Engineer: A tryptophan sits in the middle of the helical face I want to cover on the DUF4254 domain-containing protein from Nocardia, and a minibinder lays two helices across it. These are the sequences I'm starting from.

Target: MREMIVRTADYRSRPTLPGWRELSAAFRGAAGCQPGEHLVLRWAHALAHLHRTRITWPTEQTRIDSRRGELRTLIDDWVTVHIQPRQPWSRTTGYGQAVDDMAVAHVAAEIVLSAEHTADELHRAWSHVGYLATCWADLVTEAVDGQRTLPPRPLDHGLATEEPK

Starting binder: MSKSERYEELIKPMLKKFIHAFKSGKDNGERNYISSQYIVDIIAENRDDFSPETKDLYDELKKLL

Computed backbone of the complex, before any changes:
Amino acid sequence: MREMIVRTADYRSRPTLPGWRELSAAFRGAAGCQPGEHLVLRWAHALAHLHRTRITWPTEQTRIDSRRGELRTLIDDWVTVHIQPRQPWSRTTGYGQAVDDMAVAHVAAEIVLSAEHTADELHRAWSHVGYLATCWADLVTEAVDGQRTLPPRPLDHGLATEEPK
Amino acid sequence: MSKSERYEELIKPMLKKFIHAFKSGKDNGERNYISSQYIVDIIAENRDDFSPETKDLYDELKKLL
Repeated sequence: MREMIVRTADYRSRPTLPGWRELSAAFRGAAGCQPGEHLVLRWAHALAHLHRTRITWPTEQTRIDSRRGELRTLIDDWVTVHIQPRQPWSRTTGYGQAVDDMAVAHVAAEIVLSAEHTADELHRAWSHVGYLATCWADLVTEAVDGQRTLPPRPLDHGLATEEPK
Repeated sequence: MSKSERYEELIKPMLKKFIHAFKSGKDNGERNYISSQYIVDIIAENRDDFSPETKDLYDELKKLL
């Protein structure tokens, strides 16, 4: 406790996973649009864009799905490098897959909202988004609980916004 | 029907369903809170354009959060 008070600004160099509200903002284009923002938010924004493009241009499906795979891998690698969750491997969905699933569900729910659908269909689509957001919250909690005990890093600037080498 | 009127016509019964889930007393609290907060965030910029009834439903749901 004493160290947290004295060193709050110093310990801000350790990156964290975005929460589901930040991912929601990225999917709707309110975050992740600028250089220097959290890399996972930038990749989440890109995933939602790819899903919208896939609906508009179905002939681009193979290229889009290949890029989605790349973004999922970038998210997984970022989590490995910066969060370092403890193994042994649970058989949980990977972090990149979880973000991609949320992006799919978010875009699908947007389309239901803008088209001729029933109130029941709309409620189910957004409830499904909420379910996946809950799953993400659980993954974040698991990652933090399983994080290796490491000494605090020296003061480093901008680590959360830099792509790993 | 205008695009704005069509949007609100869909949103109103959806807000009622989320509110009903809280009032039913069923144990789905975390999922219902997250789903409701998610949709509240999505439509927040539209609130001031809604009819008084829909504004009241939006505000009611937000108070449950």

Engineer: What surrounds that tryptophan?

Analyst: It is the target's Trp126. Binder helix 1 brings Met14 and Phe18 to it, and helix 2 brings Tyr38, Ile39 and Ile42. Around it lie a greasy patch with the target's Trp20, Leu113 and Leu122, and charged residues such as Arg21, Asp120 and Asp138. Keep in mind that both the structures and the changes in binding I report are computed predictions; nothing here is measured.

Engineer: Start in helix 2, where the binder's Ile34 rests on the target's Trp20, Ala133 and Thr134. Tell me what leucine in place of Ile34 does to predicted affinity for the target.

Analyst: Lowers it, by a large margin in the prediction, so the baseline stays. The model offers no trustworthy pose, so there are no new contacts to read. Leucine is as large and as greasy as isoleucine, which leaves side-chain shape as the likely difference.

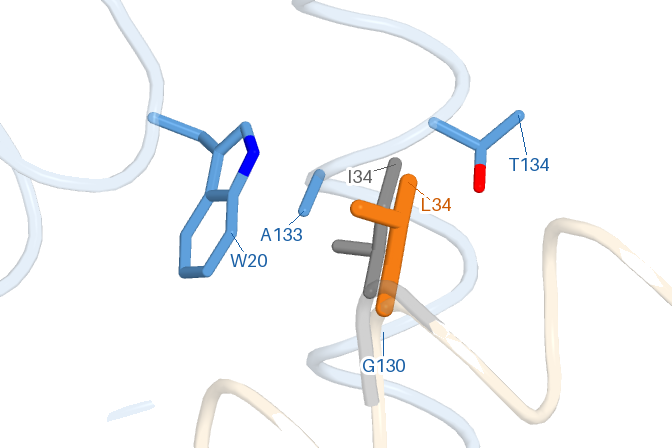
Leucine in place of the binder's Ile34, with the old side chain in gray, the new one in orange and the target's Trp20, Gly130, Ala133 and Thr134 in blue. Only one of the repeated predictions is pictured each time, with dashes for its possible hydrogen bonds; the text goes by what most predictions agree on, which may be fewer bonds.

Engineer: Next is a triple mutant: arginine in place of Tyr7, leucine in place of Ile34 and tyrosine in place of Asp41. Tyr7, in helix 1, lies against the target's Leu113; Ile34 is as before; Asp41, in helix 2, forms a salt bridge with the target's Arg21. Before I put it on the order sheet, tell me: does it hurt binding to the target?

Analyst: Yes, predicted binding suffers badly, and the baseline is unchanged. Again no pose is reliable. Tyrosine cannot keep the charge pairing with the target's Arg21, which may contribute, but three swaps together can't be separated.

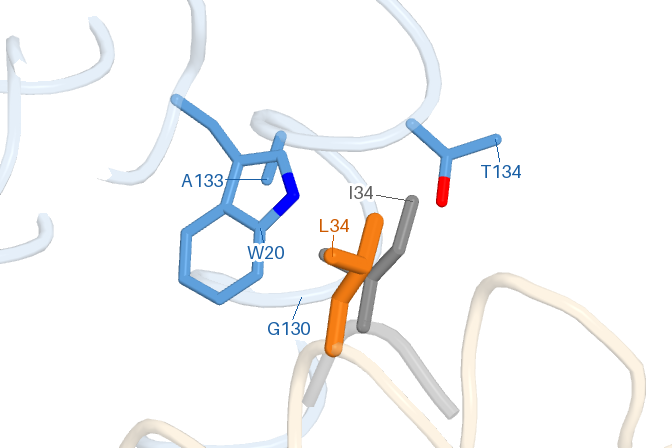
Leucine in place of the binder's Ile34 in the triple mutant, beside the target's Trp20, Gly130, Ala133 and Thr134.

Engineer: Another triple: leucine in place of Tyr7, threonine in place of Lys17 and leucine in place of Tyr38. Lys17, in helix 1, pairs with the target's Asp120 and lies along Ala119 and His123. Tyr38, in helix 2, hydrogen-bonds to the target's His106 and covers Trp20, Ser24, Trp126, Val129 and Ala133. Can I order it without worrying about losing binding?

Analyst: No, binding likely drops, according to the prediction. The baseline holds. Leu7 still reaches the target's Leu113, but Thr17 only grazes His123 and Leu38 keeps Trp20 alone. The likely cost is the lost charge pair, the lost hydrogen bond, or both.

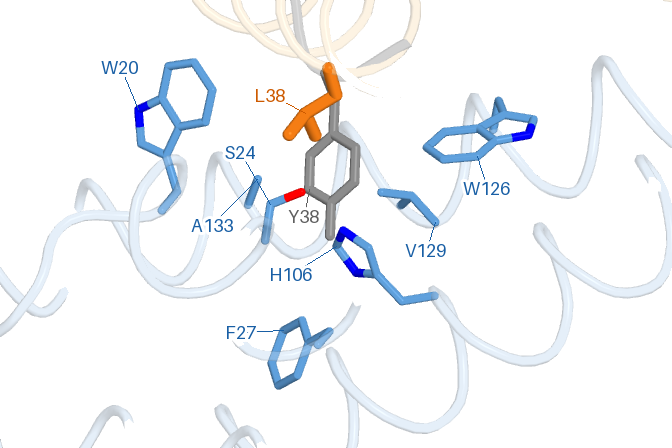
Leucine in place of the binder's Tyr38, with the target's Trp20, Ser24, Phe27, His106, Trp126, Val129 and Ala133.

Engineer: Back to Ile34, against the target's Trp20, Ala133 and Thr134. Tell me what histidine in place of Ile34 does to predicted affinity.

Analyst: Lowers it greatly, by the model's estimate, and the baseline stays put. No dependable pose comes out. Histidine is more polar than isoleucine, a probable mismatch for a mostly greasy pocket.

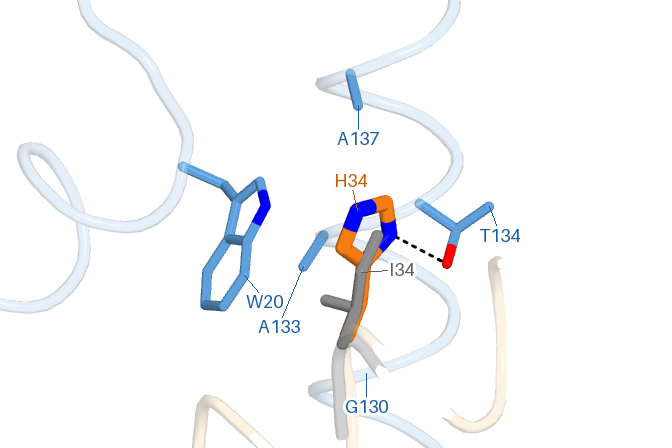
Histidine in place of the binder's Ile34, near the target's Trp20, Gly130, Ala133, Thr134 and Ala137.

Engineer: Now arginine in place of Tyr7 by itself. The tyrosine lies against the target's Leu113. Before I put it on the order sheet, tell me: does it hurt binding?

Analyst: No, it's predicted to help, and this mutant becomes the baseline. Arg7 still covers the target's Leu113, and the binder's Met14 now also reaches His123. The added positive charge may suit a site with several acidic residues, though the model shows no salt bridge here.

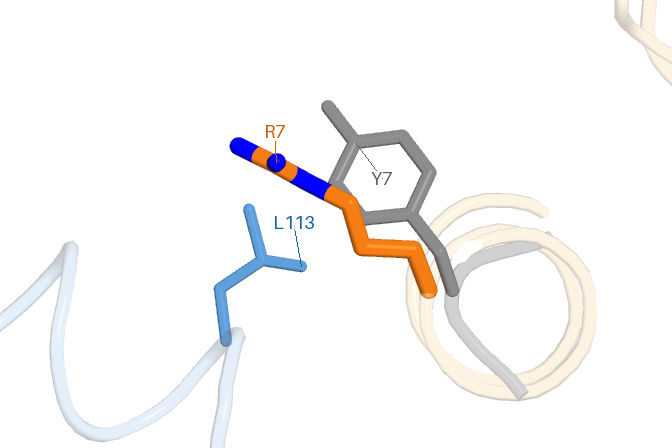
Arginine in place of the binder's Tyr7, beside the target's Leu113.

Engineer: From that baseline, methionine in place of Tyr38, the residue bonded to the target's His106 and spread over Trp20, Ser24, Trp126, Val129 and Ala133. Can I order it without worrying about losing binding?

Analyst: No, the prediction is that binding drops, so the baseline is kept. Met38 still touches the target's Trp20, Ser24, Trp126 and Val129, but loses His106 and Ala133. Methionine is greasy but can't replace the tyrosine's hydrogen bond, the likeliest reason.

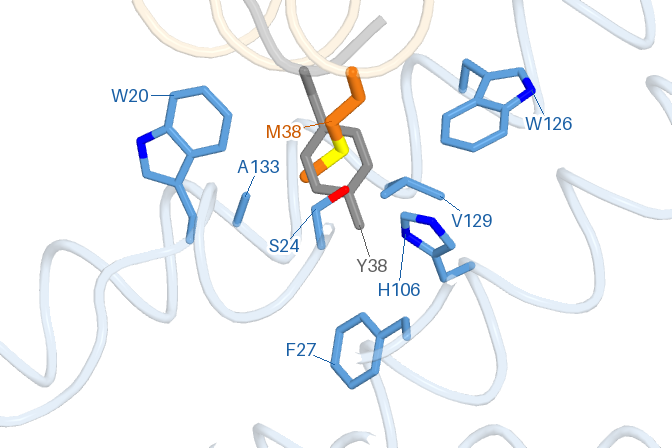
Methionine in place of the binder's Tyr38, with the target's Trp20, Ser24, Phe27, His106, Trp126, Val129 and Ala133.

Engineer: Three swaps: leucine in place of Met14, serine in place of Arg31 and leucine in place of Ile34. Met14 touches the target's Leu122, His123 and Trp126; Arg31, in helix 2, lies on Tyr131; Ile34 has its usual partners. Tell me what the trio does to predicted affinity.

Analyst: Lowers it sharply, in the prediction, and the baseline remains. Leu14 and Leu34 keep their predecessors' contacts, while Ser31 makes only faint ones. The binder's Ser35 even gains a hydrogen bond to the backbone of the target's Gly130. The contacts don't explain so large a loss.

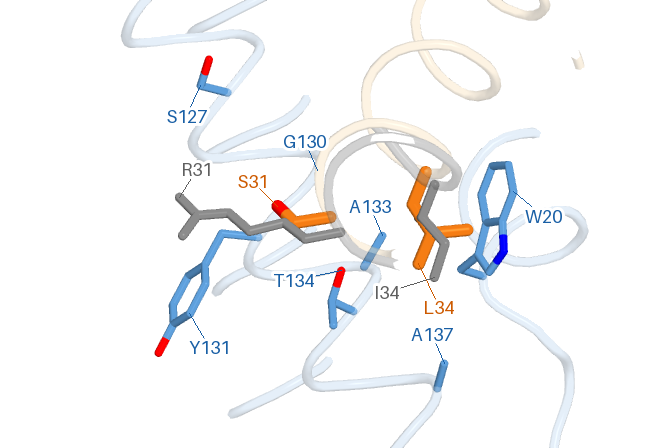
Leucine in place of the binder's Ile34 and serine in place of Arg31, with the target's Trp20, Ser127, Gly130, Tyr131, Ala133, Thr134 and Ala137.

Engineer: Then phenylalanine in place of Leu10, leucine in place of Ile34 and glutamate in place of Asp41. Leu10, in helix 1, touches the target's Thr118; Ile34 sits on Trp20, Ala133 and Thr134; Asp41 pairs with Arg21. Before I put it on the order sheet, tell me: does it hurt binding?

Analyst: Yes, predicted binding suffers, and the baseline doesn't move. Phe10 shifts to the target's Ser114, Ala115 and Glu116, Glu41 keeps the salt bridge with Arg21, and Leu34 loses Ala133. That lost contact may matter, but the swaps can't be untangled.

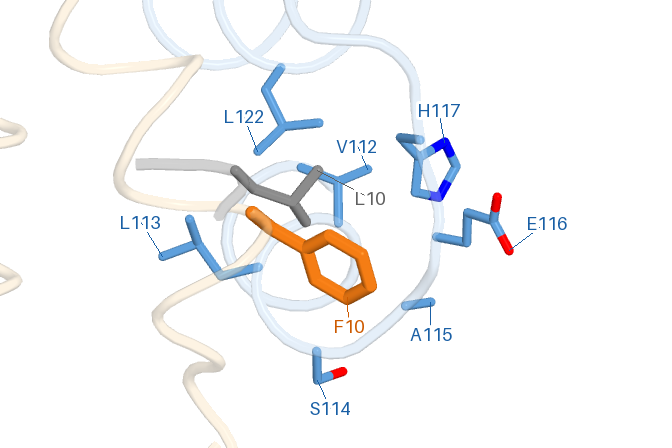
Phenylalanine in place of the binder's Leu10, near the target's Val112, Leu113, Ser114, Ala115, Glu116, His117 and Leu122.

Engineer: Arginine in place of Ile39, a helix 2 residue resting on the target's Trp126. Can I order it without worrying about losing binding?

Analyst: No, the model expects a large drop, and the baseline stands. It finds no pose worth trusting. A long charged side chain probably fits poorly where a greasy one met the tryptophan.

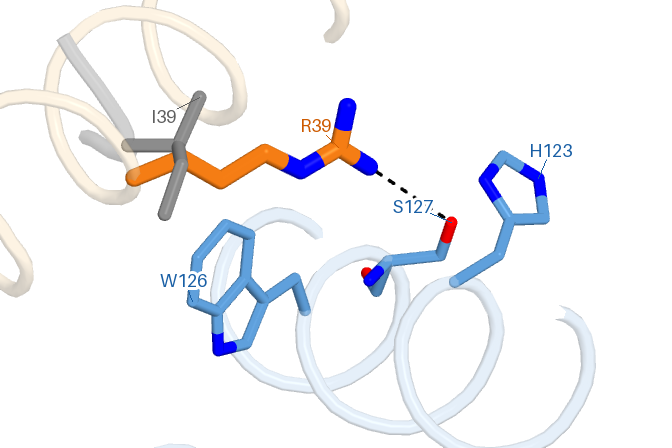
Arginine in place of the binder's Ile39, with the target's His123, Trp126 and Ser127.

Engineer: Leucine in place of Arg6, methionine in place of Leu10 and serine in place of Arg31. In the baseline Arg6, in helix 1, has no steady target contact, Leu10 touches the target's Thr118, and Arg31 lies on Tyr131. Tell me what they do to predicted affinity.

Analyst: Raise it, says the prediction, and the triple mutant is the new baseline. Leu6 now meets the target's Leu113, Met10 stays on Thr118, and Ser31 makes only weak contacts. Greasy contact from Leu6 is a plausible gain, but no single swap can claim the credit.

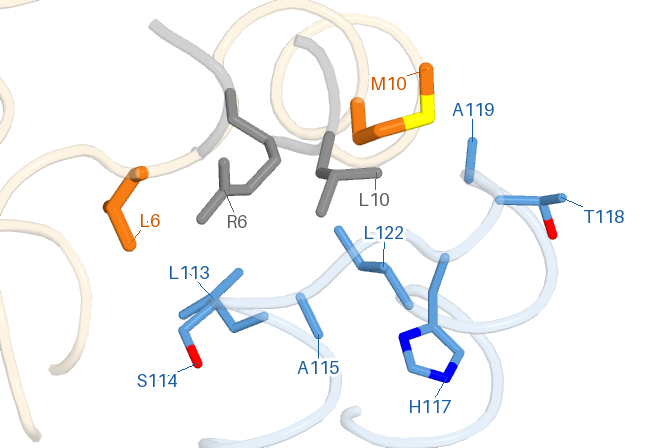
Methionine in place of the binder's Leu10 and leucine in place of Arg6, with the target's Leu113, Ser114, Ala115, His117, Thr118, Ala119 and Leu122.

Engineer: On top of that, lysine in place of Glu9 and valine in place of Ile42. Glu9, in helix 1, has no steady partner; Ile42, in helix 2, sits on the target's Trp126. Before I put the pair on the order sheet, tell me: does it hurt binding?

Analyst: No, the pair is predicted to help, and it becomes the baseline. Lys9 forms a salt bridge with the target's Glu116, and Val42 keeps Trp126 while adding Arg28. The new charge pair is a reasonable explanation, though the two swaps aren't tested apart.

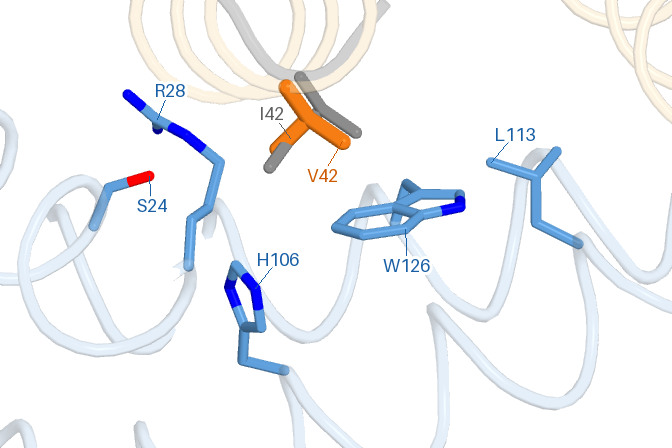
Valine in place of the binder's Ile42, with the target's Ser24, Arg28, His106, Leu113 and Trp126.

Engineer: Glutamate in place of Lys17 and leucine in place of Tyr38. Lys17 pairs with the target's Asp120 and touches Ala119 and His123; Tyr38 bonds to His106 amid its wide set of contacts. Can I order this without worrying about losing binding?

Analyst: No, binding is predicted to fall a long way, and the baseline is retained. Glu17 puts a negative charge near the target's Asp120, and Leu38 keeps only Trp20. Repulsion and the missing hydrogen bond are both likely costs, in unknown proportion.

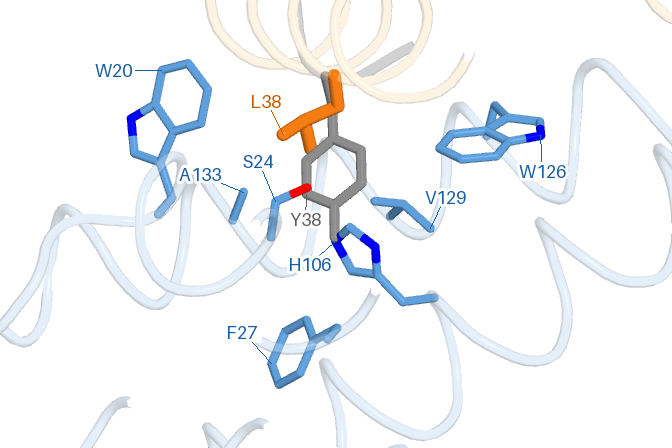
Leucine in place of the binder's Tyr38 in the double mutant, with the target's Trp20, Ser24, Phe27, His106, Trp126, Val129 and Ala133.

Engineer: Leucine in place of Met14, arginine in place of Glu30 and aspartate in place of Glu45. Met14 covers the target's Leu113, Leu122 and Trp126. Glu30, in helix 2, sits near Asp138, like charge facing like. Glu45, further along that helix, has no steady contact. Tell me what the set does to predicted affinity.

Analyst: Raises it, as modelled, and this mutant is carried forward as the baseline. Leu14 touches the target's Leu122, His123 and Trp126, Arg30 forms a salt bridge with Asp138, and Asp45 still contacts nothing steadily. Turning a repulsion into an attraction probably helps, but the swaps come as a set.

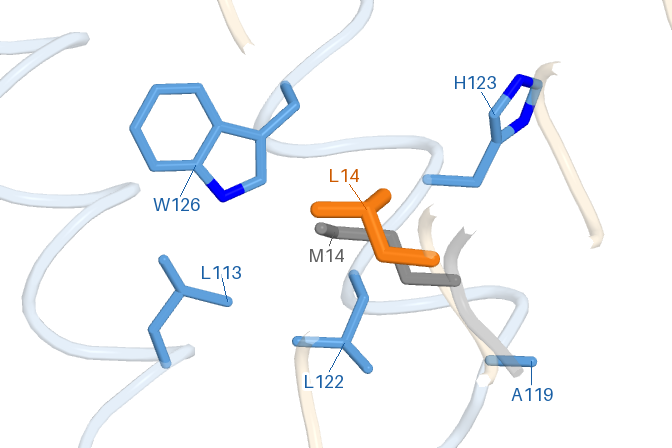
Leucine in place of the binder's Met14, with the target's Leu113, Ala119, Leu122, His123 and Trp126.

Engineer: Valine in place of Arg7, isoleucine in place of Leu14 and isoleucine in place of Arg30. Arg7 now pairs with the target's Glu110, Leu14 touches Leu122, His123 and Trp126, and Arg30 pairs with Asp138. Before I put it on the order sheet, tell me: does it hurt binding?

Analyst: Yes, binding suffers in the prediction, and the baseline stays. Val7 and Ile30 make only slight contacts, with the target's Leu113 and Thr134, and Ile14 loses His123. Giving up two salt bridges is the likely main cost.

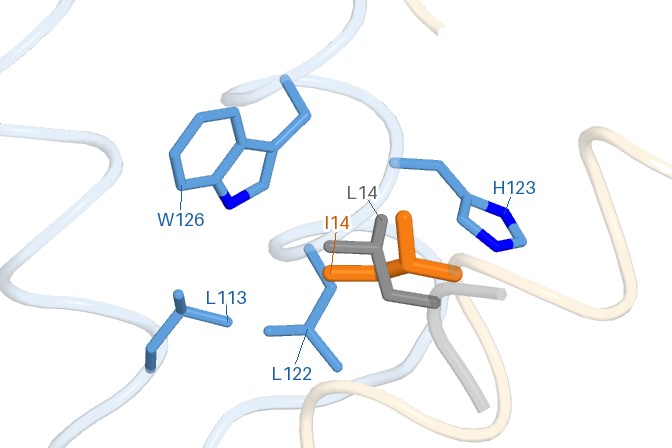
Isoleucine in place of the binder's Leu14, with the target's Leu113, Leu122, His123 and Trp126.

Engineer: Valine in place of Ile11 and asparagine in place of Leu14. Ile11, in helix 1, sits on the target's Leu113; Leu14 is as just described. Can I order it without worrying about losing binding?

Analyst: No, a drop is predicted, and the baseline is unaltered. Asn14 hydrogen-bonds to the target's His123 but lets go of Leu122 and Trp126, and the smaller Val11 has only a light touch. Lost greasy contact probably outweighs the new bond.

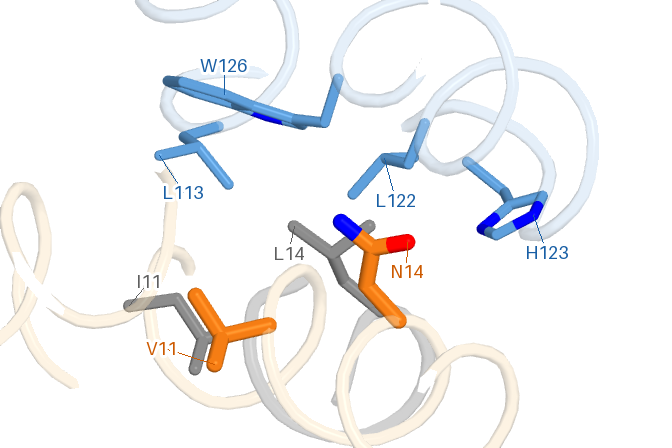
Asparagine in place of the binder's Leu14 and valine in place of Ile11, with the target's Leu113, Leu122, His123 and Trp126.

Engineer: Lysine in place of Leu14, alone, against the same target trio of Leu122, His123 and Trp126. Tell me what it does to predicted affinity.

Analyst: Lowers it, and the predicted loss is large, so the baseline persists. Lys14 only skims the target's His123, Trp126 and Ser127, and the binder's Lys17 loses its contact with Ala119. A charge is likely unwelcome in this greasy spot.

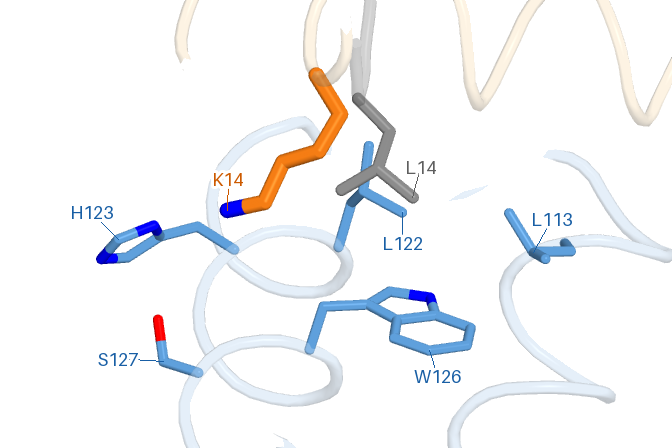
Lysine in place of the binder's Leu14, with the target's Leu113, Leu122, His123, Trp126 and Ser127.

Engineer: Phenylalanine in place of Leu6, asparagine in place of Phe18 and phenylalanine in place of Tyr38. Leu6 touches the target's Ser114, Ala115 and Glu116; Phe18, in helix 1, covers His123 and Trp126; Tyr38 holds His106 and its neighbors. Before I put it on the order sheet, tell me: does it hurt binding?

Analyst: Yes, severely, by the prediction, and the baseline is kept. No pose can be relied on. Asparagine is a poor stand-in for an aromatic ring, and phenylalanine lacks the tyrosine's hydroxyl; either could matter.

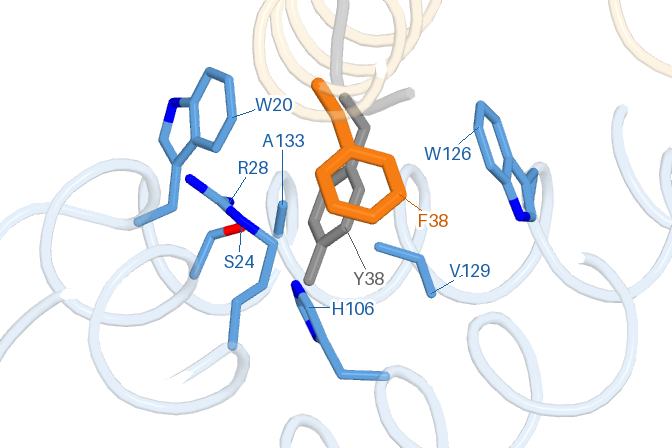
Phenylalanine in place of the binder's Tyr38, with the target's Trp20, Ser24, Arg28, His106, Trp126, Val129 and Ala133.

Engineer: Glutamate in place of Lys9, aspartate in place of Pro13 and asparagine in place of Lys17. Lys9 pairs with the target's Glu116, Pro13, in helix 1, rests on Ala119, and Lys17 pairs with Asp120. Can I order it without worrying about losing binding?

Analyst: No, binding is predicted to weaken, and the baseline is not replaced. Glu9 has no steady partner, Asp13 barely meets the target's Leu122, and Asn17 hydrogen-bonds to His123 without the salt bridge. Losing two positive charges beside acidic residues is the likely problem.

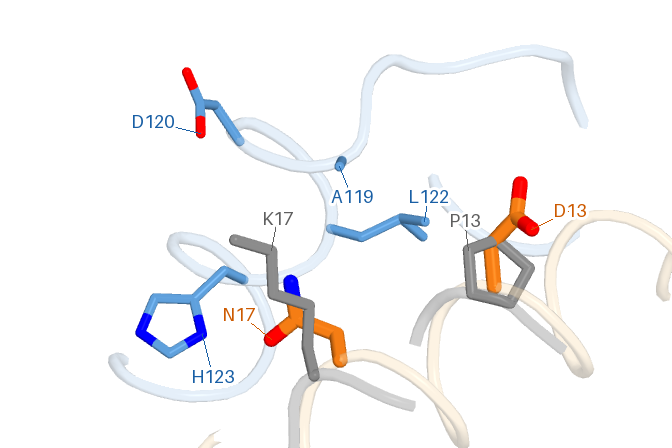
Asparagine in place of the binder's Lys17 and aspartate in place of Pro13, with the target's Ala119, Asp120, Leu122 and His123.

Engineer: So which design stands at the end?

Analyst: The mutant that brought in Leu14, Arg30 and Asp45, on top of the earlier accepted swaps. It is predicted to bind far better than the starting design, with a confident modelled interface.

Final binder: MSKSELREKMIKPLLKKFIHAFKSGKDNGRSNYISSQYIVDVIADNRDDFSPETKDLYDELKKLL

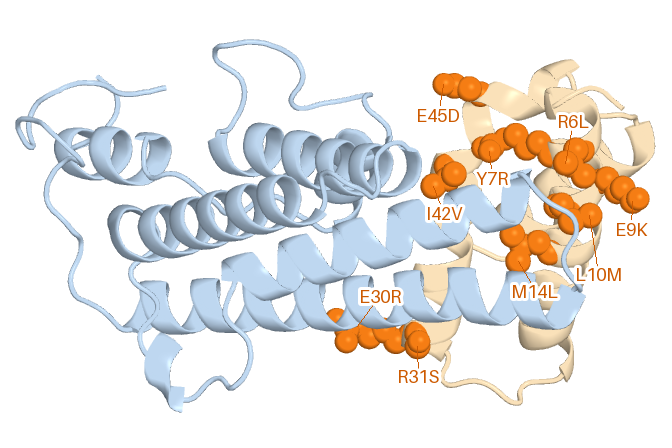
The whole final complex, with the target in pale blue, the binder in pale orange and the side chains that differ from the start as orange spheres.

Engineer: What does this target want from a binder?

Analyst: The predictions favor a greasy core edged with matched charges. In helix 2, keep isoleucine at 34: histidine and leucine each fail alone, and leucine also fails in every combination tried. Keep tyrosine at 38, where it can bond to the target's His106 and cover Trp20 and Trp126; methionine alone loses, and leucine and phenylalanine lose in company. Keep position 39 greasy, since arginine there fails alone.

In helix 1, position 14 wants a greasy side chain on the target's Leu122 and Trp126. Methionine and leucine both serve, lysine alone fails badly, and asparagine and isoleucine appear only in losing combinations. Phe18 looks worth keeping, on thinner evidence.

Around the rim, place positive charge opposite the target's acids: arginine at 7 near Glu110, lysine at 9 for Glu116, lysine at 17 for Asp120 and arginine at 30 for Asp138. Only the swap at 7 is shown to help by itself; the others rest on combined mutants. An acid at 41 suits the target's Arg21, also without a test of its own. Avoid charge in the greasy core, and avoid acids facing Asp120 or Asp138. And don't judge by contact alone: leucine at 34 can keep every listed contact of isoleucine in a mutant that still loses.